Designing an antibody Fv against a bacterial thioesterase domain-containing protein

A glutamate on a loop between two strands was the landmark of this site, where two phenylalanines and a lysine of the starting antibody met it. The target was a bacterial thioesterase domain-containing protein. Every structure and outcome here came from a model's prediction, and none from an experiment.

Target sequence: MMSLEDIIAEYLKHPMHHNLNMNVELGKNSATITMTIHDSVINLVGILHGAIYFKLIDDACFFAALSARESSFVATSNMTIHYLKPASKGVLIAHAKMITKQGRKYLCECEIKDEEGTIYTYGSGSFIEPKKSYDYQARFKQEPI

Starting design: VH: QVQLQQSGAELVRPGTSVKISCKASGYNITYHFMGWVKQRPGHGLEWIGDIFPGSGKTNYNEKFKGKATLTADTSSSTAYMQLSSLTSEDSAVYFCATHNIGDNYWGQGTTLTVSS VL: DIQMTQSSSSFSVSLGDRTTITCKASEDVLRFLAWFQQKPGNAPRLLISGTSTLQTGVPSRFSGSGSGKDYTLSITSLQTEDVATYYCQQTLSKIPTFGGGTKLEIK

Backbone model:
Amino acid sequence: MMSLEDIIAEYLKHPMHHNLNMNVELGKNSATITMTIHDSVINLVGILHGAIYFKLIDDACFFAALSARESSFVATSNMTIHYLKPASKGVLIAHAKMITKQGRKYLCECEIKDEEGTIYTYGSGSFIEPKKSYDYQARFKQEPI
Amino acid sequence: QVQLQQSGAELVRPGTSVKISCKASGYNITYHFMGWVKQRPGHGLEWIGDIFPGSGKTNYNEKFKGKATLTADTSSSTAYMQLSSLTSEDSAVYFCATHNIGDNYWGQGTTLTVSS
Amino acid sequence: DIQMTQSSSSFSVSLGDRTTITCKASEDVLRFLAWFQQKPGNAPRLLISGTSTLQTGVPSRFSGSGSGKDYTLSITSLQTEDVATYYCQQTLSKIPTFGGGTKLEIK
């Protein structure tokens, strides 16, 4: 069974992620994802693509929920996101907390700041632990050459 | 278990300086803002400022610029607040606290008494 | 700075009653509004974040609502352990300011 550290390592190696200069740290019912803004994630007007804010929030909340459940998988049920300010450069810090669990349902919150303390995005949402376990090892054994 | 442990009570004379520490355990302080709050009897809670320990960058409430200086040492997992040119108005309880959304751990408070 | 105003500094209420505490911001805080409970000798305790998100271990008799500049903390069926001072805080800006506090007392 993969540890949470092993899952993070596979997450960071995924082709979608490895060019984003990301880092993931877990805490108690919490996760922090850092990302350096790269030109590949900038939209046509020179600011961070809106989908990348969602990605950071959703992934951070996923890891926050996972930190409360060893080797469990959770799926996003819903997410509300408030886009407050455009970002174009520097390091973004997504900090997520799993607030409470009711049965298989997890409530999470996340915010994205920079190192200056500027708030760019806030999200809150629900995640559902499926009844069937997810096998990370079967998924991540197939690495590209 | 996340814990913020502050240094003990201080009794000091006007015109001096004091440095209050806040030692964090149970998480890596590098990527988490640490805030500081002042509470005087009858005056509620006042936000002093915060620090991002990974970069040393700070934000100050304008009221406390020149009064408070925030630093952090990630290797010892400790944040510091220095208060300078102390007057009786600086007598208060001071708290350190994490203040990222969904992340709310507070120190036990440090009582500062400035008396001649 | 965004100013936060709690118009009542104290209430005397009876056990089991419903109580509301209001908080007004000087500008729209986009629902970035937290509520704290503080008892004498203790650090503040976060009750509600994001206007309405109830924190782990907080009784369901607490609820939050509001938008724009106007926010409310509600306590239904008041219990003895709810005797405390309650603070709102806007969390939108780099300087997250507090309201002046509202003290609840039992008659």

Numbering is sequential along each chain and follows no antibody scheme. That glutamate, target Glu115, lay against VH Phe33, Phe52 and Lys57. VH CDR1 reached target Glu25, VH CDR3 covered the strands around target His95 and Glu111, and VL Phe32 rested on target Leu84, Ile119 and Tyr122. Each variant was made from the running best and compared with it.

1. VH Y31M with VL S49F raised predicted affinity and became the running best. VH Tyr31 had touched target Glu25 and Thr34, whereas the flexible methionine lay along target Asn23, Val24, Glu25 and Thr32. In the framework, VL Ser49 had only grazed target Glu109, while phenylalanine found a nonpolar partner in target Ile99. Either mutation could explain the gain.

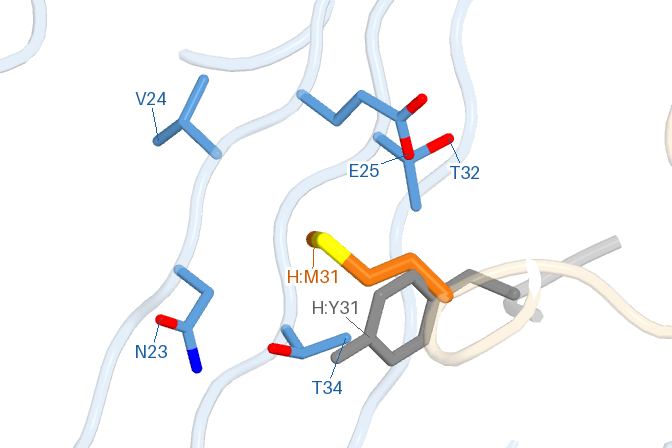
VH Y31M, with the old side chain in gray, the new in orange, and target Asn23, Val24, Glu25, Thr32 and Thr34 in blue. These views use one predicted model apiece and draw its polar contacts as dashes; the discussion ignores those that don't recur across predictions.

2. VH F52L/N100D/I101L with VL F32M was strongly disfavored by the calculation. No reliable pose emerged. All four original residues had touched the target, including VH Asn100 and Ile101 at target His95. An aspartate near target Glu111 may have been repelled, but its effect was not isolated.

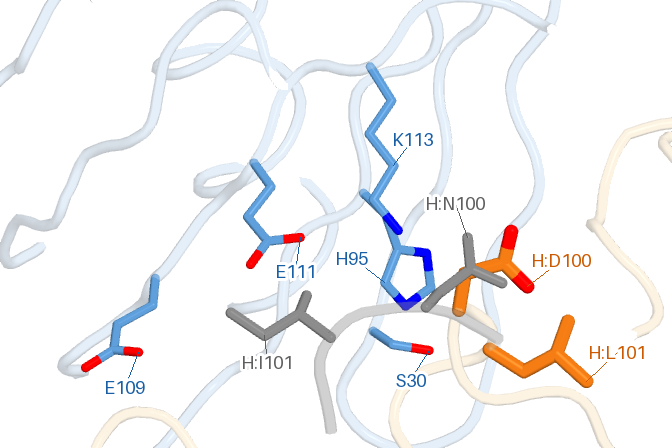
VH N100D/I101L, overlaid on the earlier pose, near target His95, Glu109 and Glu111.

3. With VH M31L/F52R, predicted affinity fell sharply. The antibody could not be placed with confidence. VH Phe52 had rested on target Ile93 and Glu115, and although arginine might pair with the glutamate, it would probably cover the isoleucine poorly.

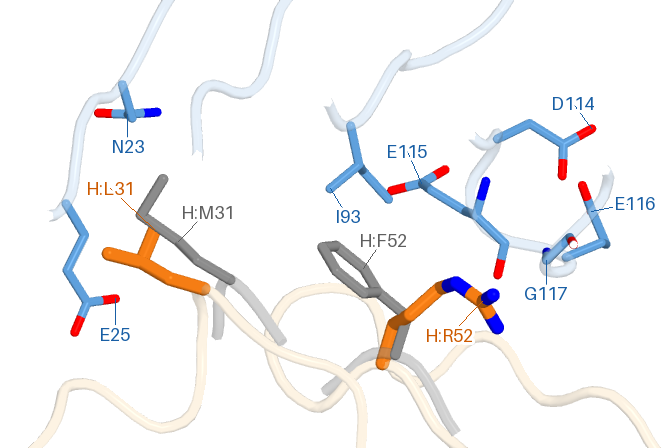
VH M31L/F52R, overlaid on the earlier pose, near target Asn23, Glu25, Ile93 and Glu115.

4. VH F52L/S55G with VL L30N/F32Y made the modelled interaction much weaker. The pose became uncertain. Glycine removed the hydroxyl that VH Ser55 had bonded to target Glu115, leucine removed the neighboring ring, and both VL mutations added polarity near target Leu84. Any of these could have contributed.

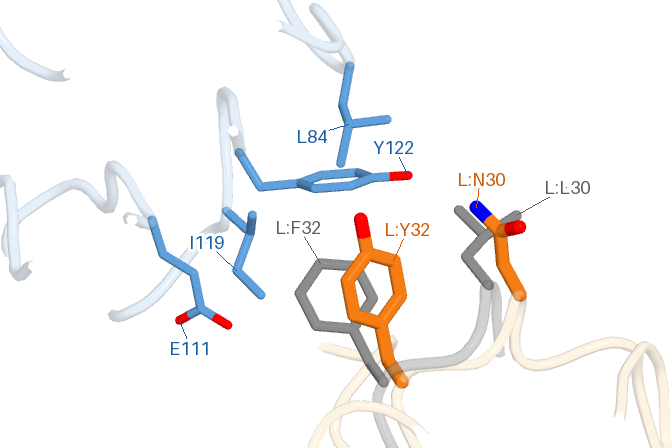
VL L30N/F32Y, overlaid on the earlier pose, near target Leu84, Ile119 and Tyr122.

5. VH K57S/H99Y brought a large fall in predicted affinity. Serine could not preserve the salt bridge from VH Lys57 to target Glu115, and tyrosine added bulk where VH His99 had merely brushed target Lys113. Lost charge pairing and crowding were both plausible, but there was no dependable pose to examine.

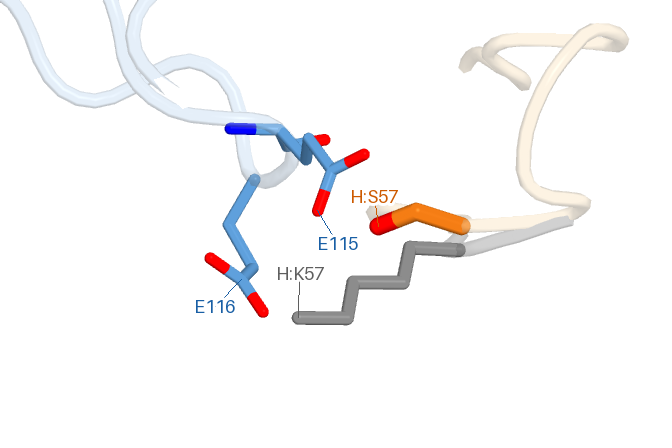
VH K57S, overlaid on the earlier pose, near target Glu115 and Glu116.

6. After VH F52Y with VL F49A, the modelled interaction got weaker. VH Tyr52 kept the contacts with target Ile93 and Glu115, while VL Ala49 no longer reached target Ile99. Uncovering that nonpolar side chain seemed the likelier cause.

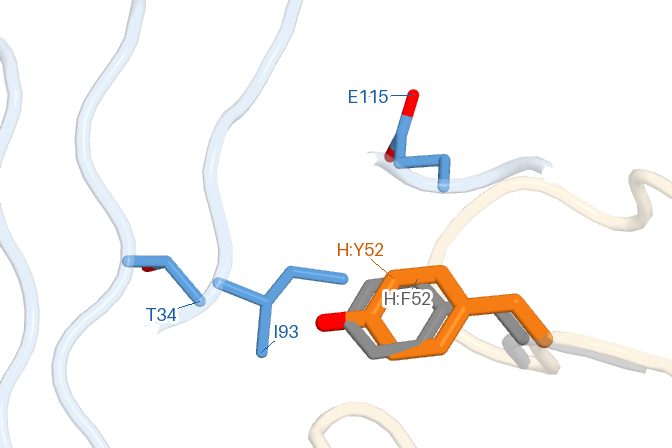
VH F52Y beside target Thr34, Ile93 and Glu115.

7. VL K94R/P96K, in CDR3, was favored by the calculation and carried forward. VL Lys94 had lain against target Glu116 and Thr118. Arginine kept both, added target Gly117 and formed a salt bridge with target Glu116, perhaps through the reach of its broad guanidinium group. VL residue 96 made no lasting contact before or after, though an indirect contribution remained possible.

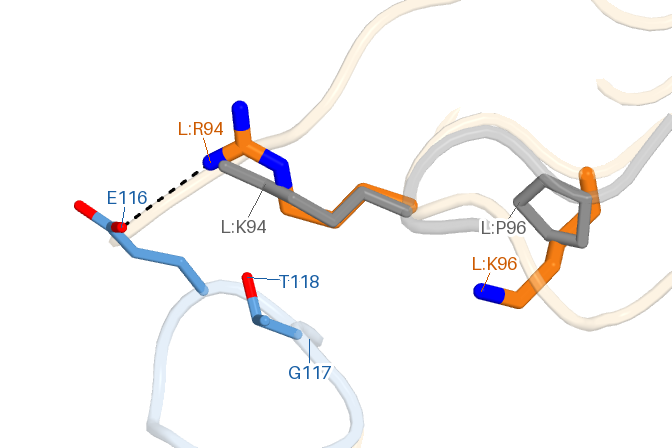
VL K94R/P96K beside target Glu116, Gly117 and Thr118.

8. VH F52Y with VL L92Y lowered predicted affinity greatly. No trustworthy pose remained. Since VH Tyr52 had preserved its contacts in variant 6, suspicion fell on VL Tyr92, whose large polar ring may have fitted poorly where leucine had just skimmed target Ile119.

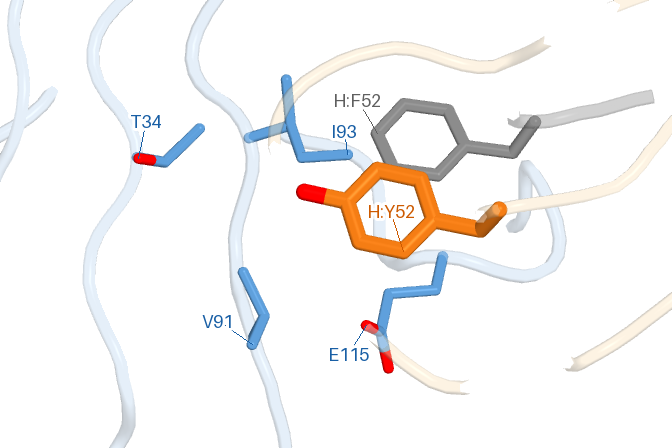
VH F52Y with target Thr34, Val91, Ile93 and Glu115.

9. For VL F49W/R94W, the modelled interaction became far weaker. The antibody adopted a different pose. VL residue 49 left target Ile99 for Glu143 and Pro144, and VL residue 94 traded its salt bridge to target Glu116 for contact with target Ala138 and Lys141. Two bulky indoles may have suited the original site poorly.

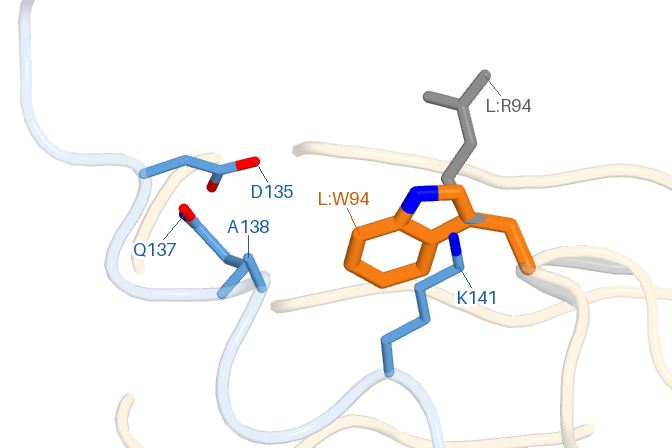
VL R94W, with the old binder overlaid on the variant's pose, near target Ala138 and Lys141.

10. VH M31Y/H99F with VL F49S/R94K was disfavored by the calculation. Three mutations restored starting residues. VH Tyr31 still lay on the target strands, but VL Ser49 lost target Ile99, VL Lys94 lacked the salt bridge to target Glu116, and VH Phe99 made no steady contact. The cost may have been shared.

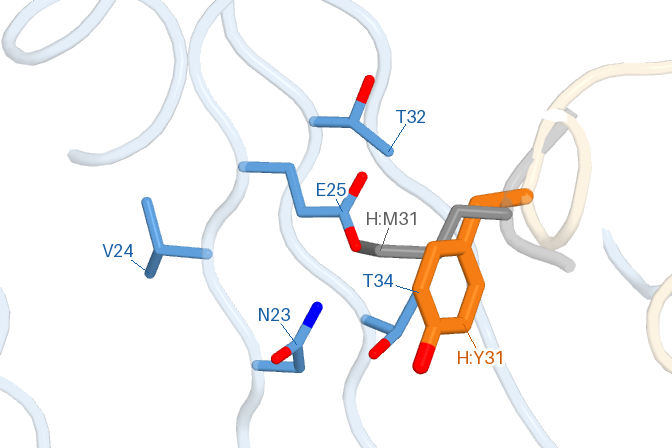
VH M31Y beside target Asn23, Glu25, Thr32 and Thr34.

11. With VH M31W/H32V/F52H and VL T53F, predicted affinity dropped steeply. The model found no convincing pose. The new side chains could not supply the hydrogen bonds from VH His32 to target Glu25 or from VL Thr53 to target Glu109, and the changes at VH 31 and 52 may also have disturbed packing.

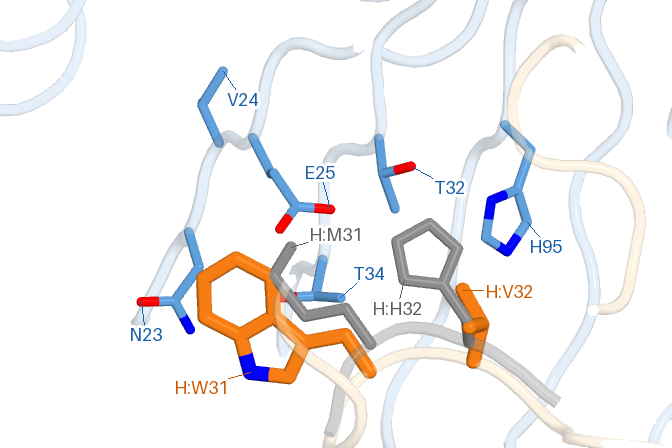
VH M31W/H32V, overlaid on the earlier pose, near target Glu25, Thr32 and His95.

12. VH H99Q/D103Y/N104S with VL R94K left predicted affinity about the same, and the running best stayed. VH Tyr103 gave up the aspartate's hydrogen bond to target Ser30 and salt bridge to target Lys97, which suggested that these were dispensable. This time VL Lys94 kept the salt bridge to target Glu116, so either basic residue could make it.

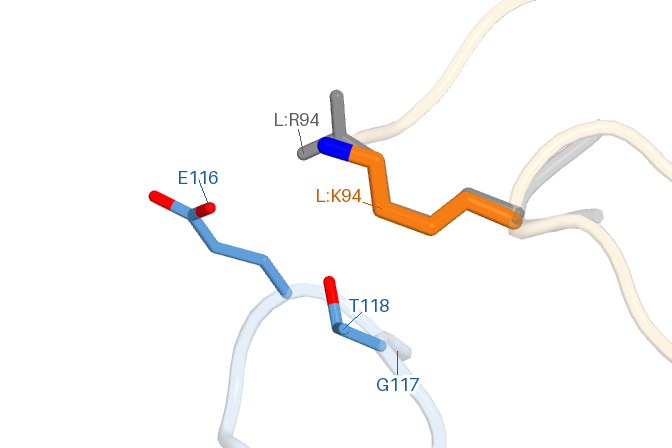
VL R94K beside target Glu116, Gly117 and Thr118.

13. VL F32M/L92F weakened the modelled interaction. VL Met32 retained target Ile119 and Tyr122 but lost target Leu84, while VL Phe92, like leucine, hardly reached target Ile119. A flat ring at VL 32 probably spanned this hydrophobic patch better, although VH contacts with target Lys97 also disappeared.

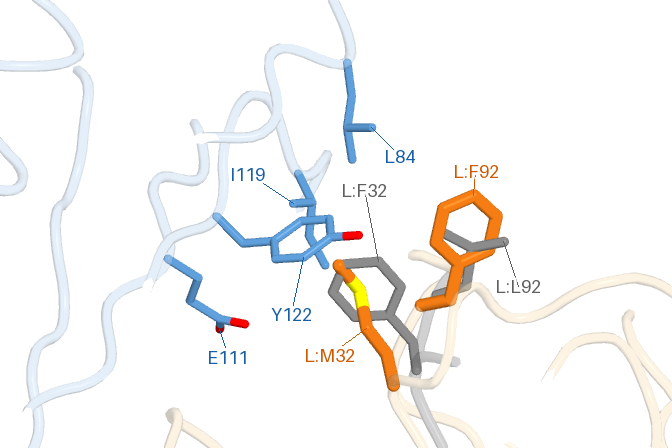
VL F32M/L92F beside target Leu84, Ile119 and Tyr122.

14. With VH F52Y/H99Q/N100S/Y105N, predicted affinity rose, giving a new running best. VH Ser100 stayed against target His95 and added a hydrogen bond that asparagine had not made. VH Tyr52 kept the phenylalanine's partners, and VH Gln99 and Asn105 had little or no contact. Elsewhere, VH Ile101 gained target Ala96 and VL Phe49 gained target Lys97, which lost its bonds to VH CDR3. The new hydrogen bond was a plausible contributor but was not tested alone.

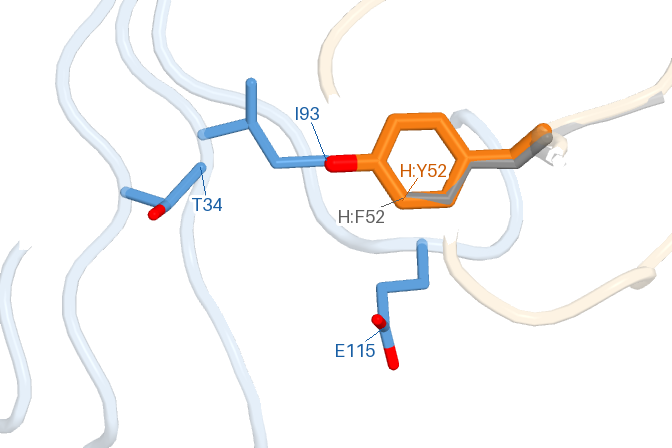
VH F52Y beside target Thr34, Ile93 and Glu115.

15. VH Y52K/S100Q was heavily disfavored by the calculation. The pose was unresolved. Lysine removed the ring that had covered target Ile93, and glutamine may have been too long to reproduce the serine's hydrogen bond to target His95.

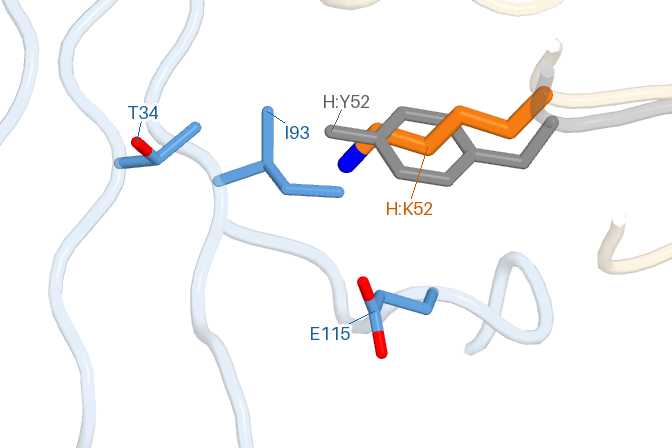
VH Y52K, overlaid on the earlier pose, near target Thr34, Ile93 and Glu115.

16. After VH I101T with VL L92A, predicted affinity fell. VH Ile101 had nestled among target His95, Ala96, Glu109, Cys110 and Glu111, whereas the smaller, more polar threonine only grazed target His95. VL residue 92 remained marginal, so the lost VH packing was the likelier explanation.

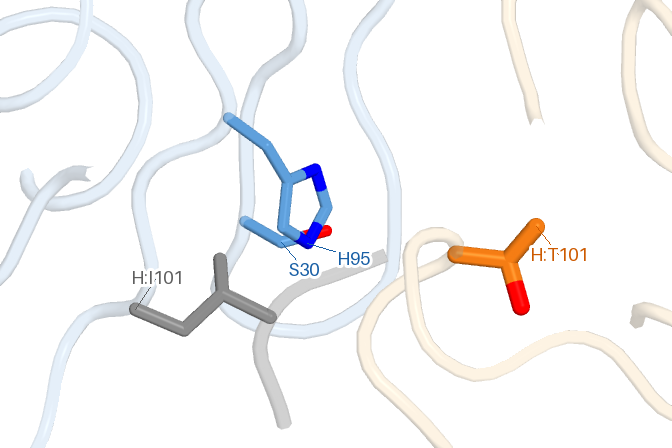
VH I101T, with the old binder overlaid on the variant's pose, near target Ser30 and His95.

17. VH Y27E/N28S/F33N/G102R left the modelled interaction much weaker. No credible pose was found. VH Phe33 had covered target Lys113, Glu115, Glu116 and Gly117, a surface that asparagine could hardly match, and VH Glu27 may have repelled target Glu25. Neither explanation was isolated.

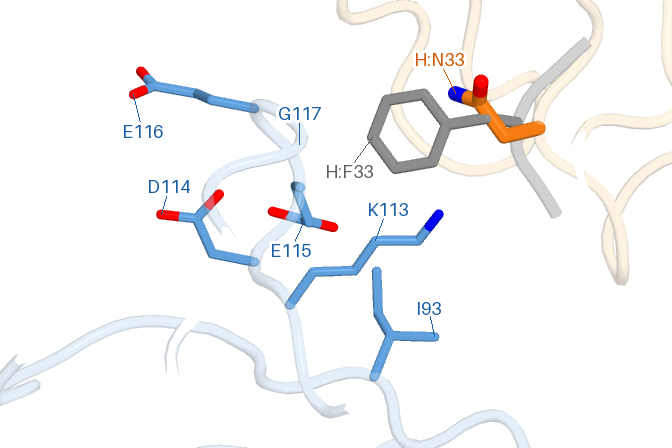
VH F33N, overlaid on the earlier pose, near target Lys113, Glu115, Glu116 and Gly117.

Variant 14 was the overall best, with predicted affinity far above that of the start. It carried VH Y31M/F52Y/H99Q/N100S/Y105N and VL S49F/K94R/P96K.

Final design: VH: QVQLQQSGAELVRPGTSVKISCKASGYNITMHFMGWVKQRPGHGLEWIGDIYPGSGKTNYNEKFKGKATLTADTSSSTAYMQLSSLTSEDSAVYFCATQSIGDNNWGQGTTLTVSS VL: DIQMTQSSSSFSVSLGDRTTITCKASEDVLRFLAWFQQKPGNAPRLLIFGTSTLQTGVPSRFSGSGSGKDYTLSITSLQTEDVATYYCQQTLSRIKTFGGGTKLEIK

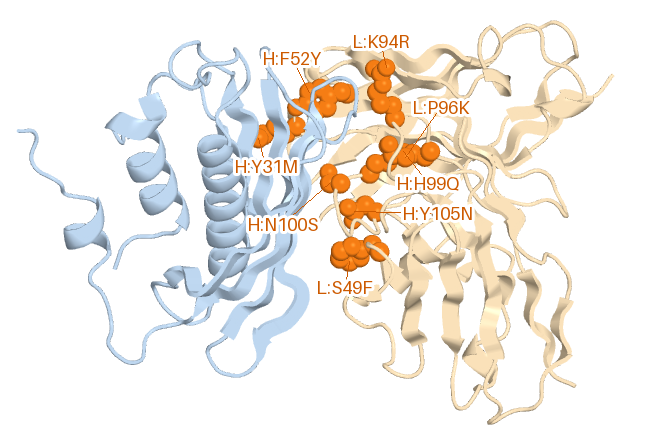
The final complex, with the target in pale blue, the binder in pale orange and the side chains that differ from the start as orange spheres.

Because every variant combined mutations, the target's preferences at single positions remained inferences. Around its acidic loop, the predictions favored rings flanked by positive charge: VH Phe33 across the loop, phenylalanine or tyrosine at VH 52 over target Ile93, VH Lys57 beside target Glu115, and a basic residue at VL 94 paired with target Glu116.

Across the rest of the site, they favored nonpolar cover, with VH Met31 along target Asn23 to Glu25, VH Ile101 between target His95 and Glu111, VL Phe49 on target Ile99, and VL Phe32 across target Leu84, Ile119 and Tyr122. Hydrogen bonds from VH His32, VH Ser100 and VL Thr53 to target Glu25, His95 and Glu109, respectively, accompanied that packing.

The predictions disfavored combinations that shrank the nonpolar side chains at VH 101 or VL 49, removed the ring at VH 33 or VL 32, or took positive charge away from the acidic loop. They also disfavored those with leucine, histidine or a basic residue at VH 52, an aromatic residue at VL 92, or tryptophans at VL 49 and 94.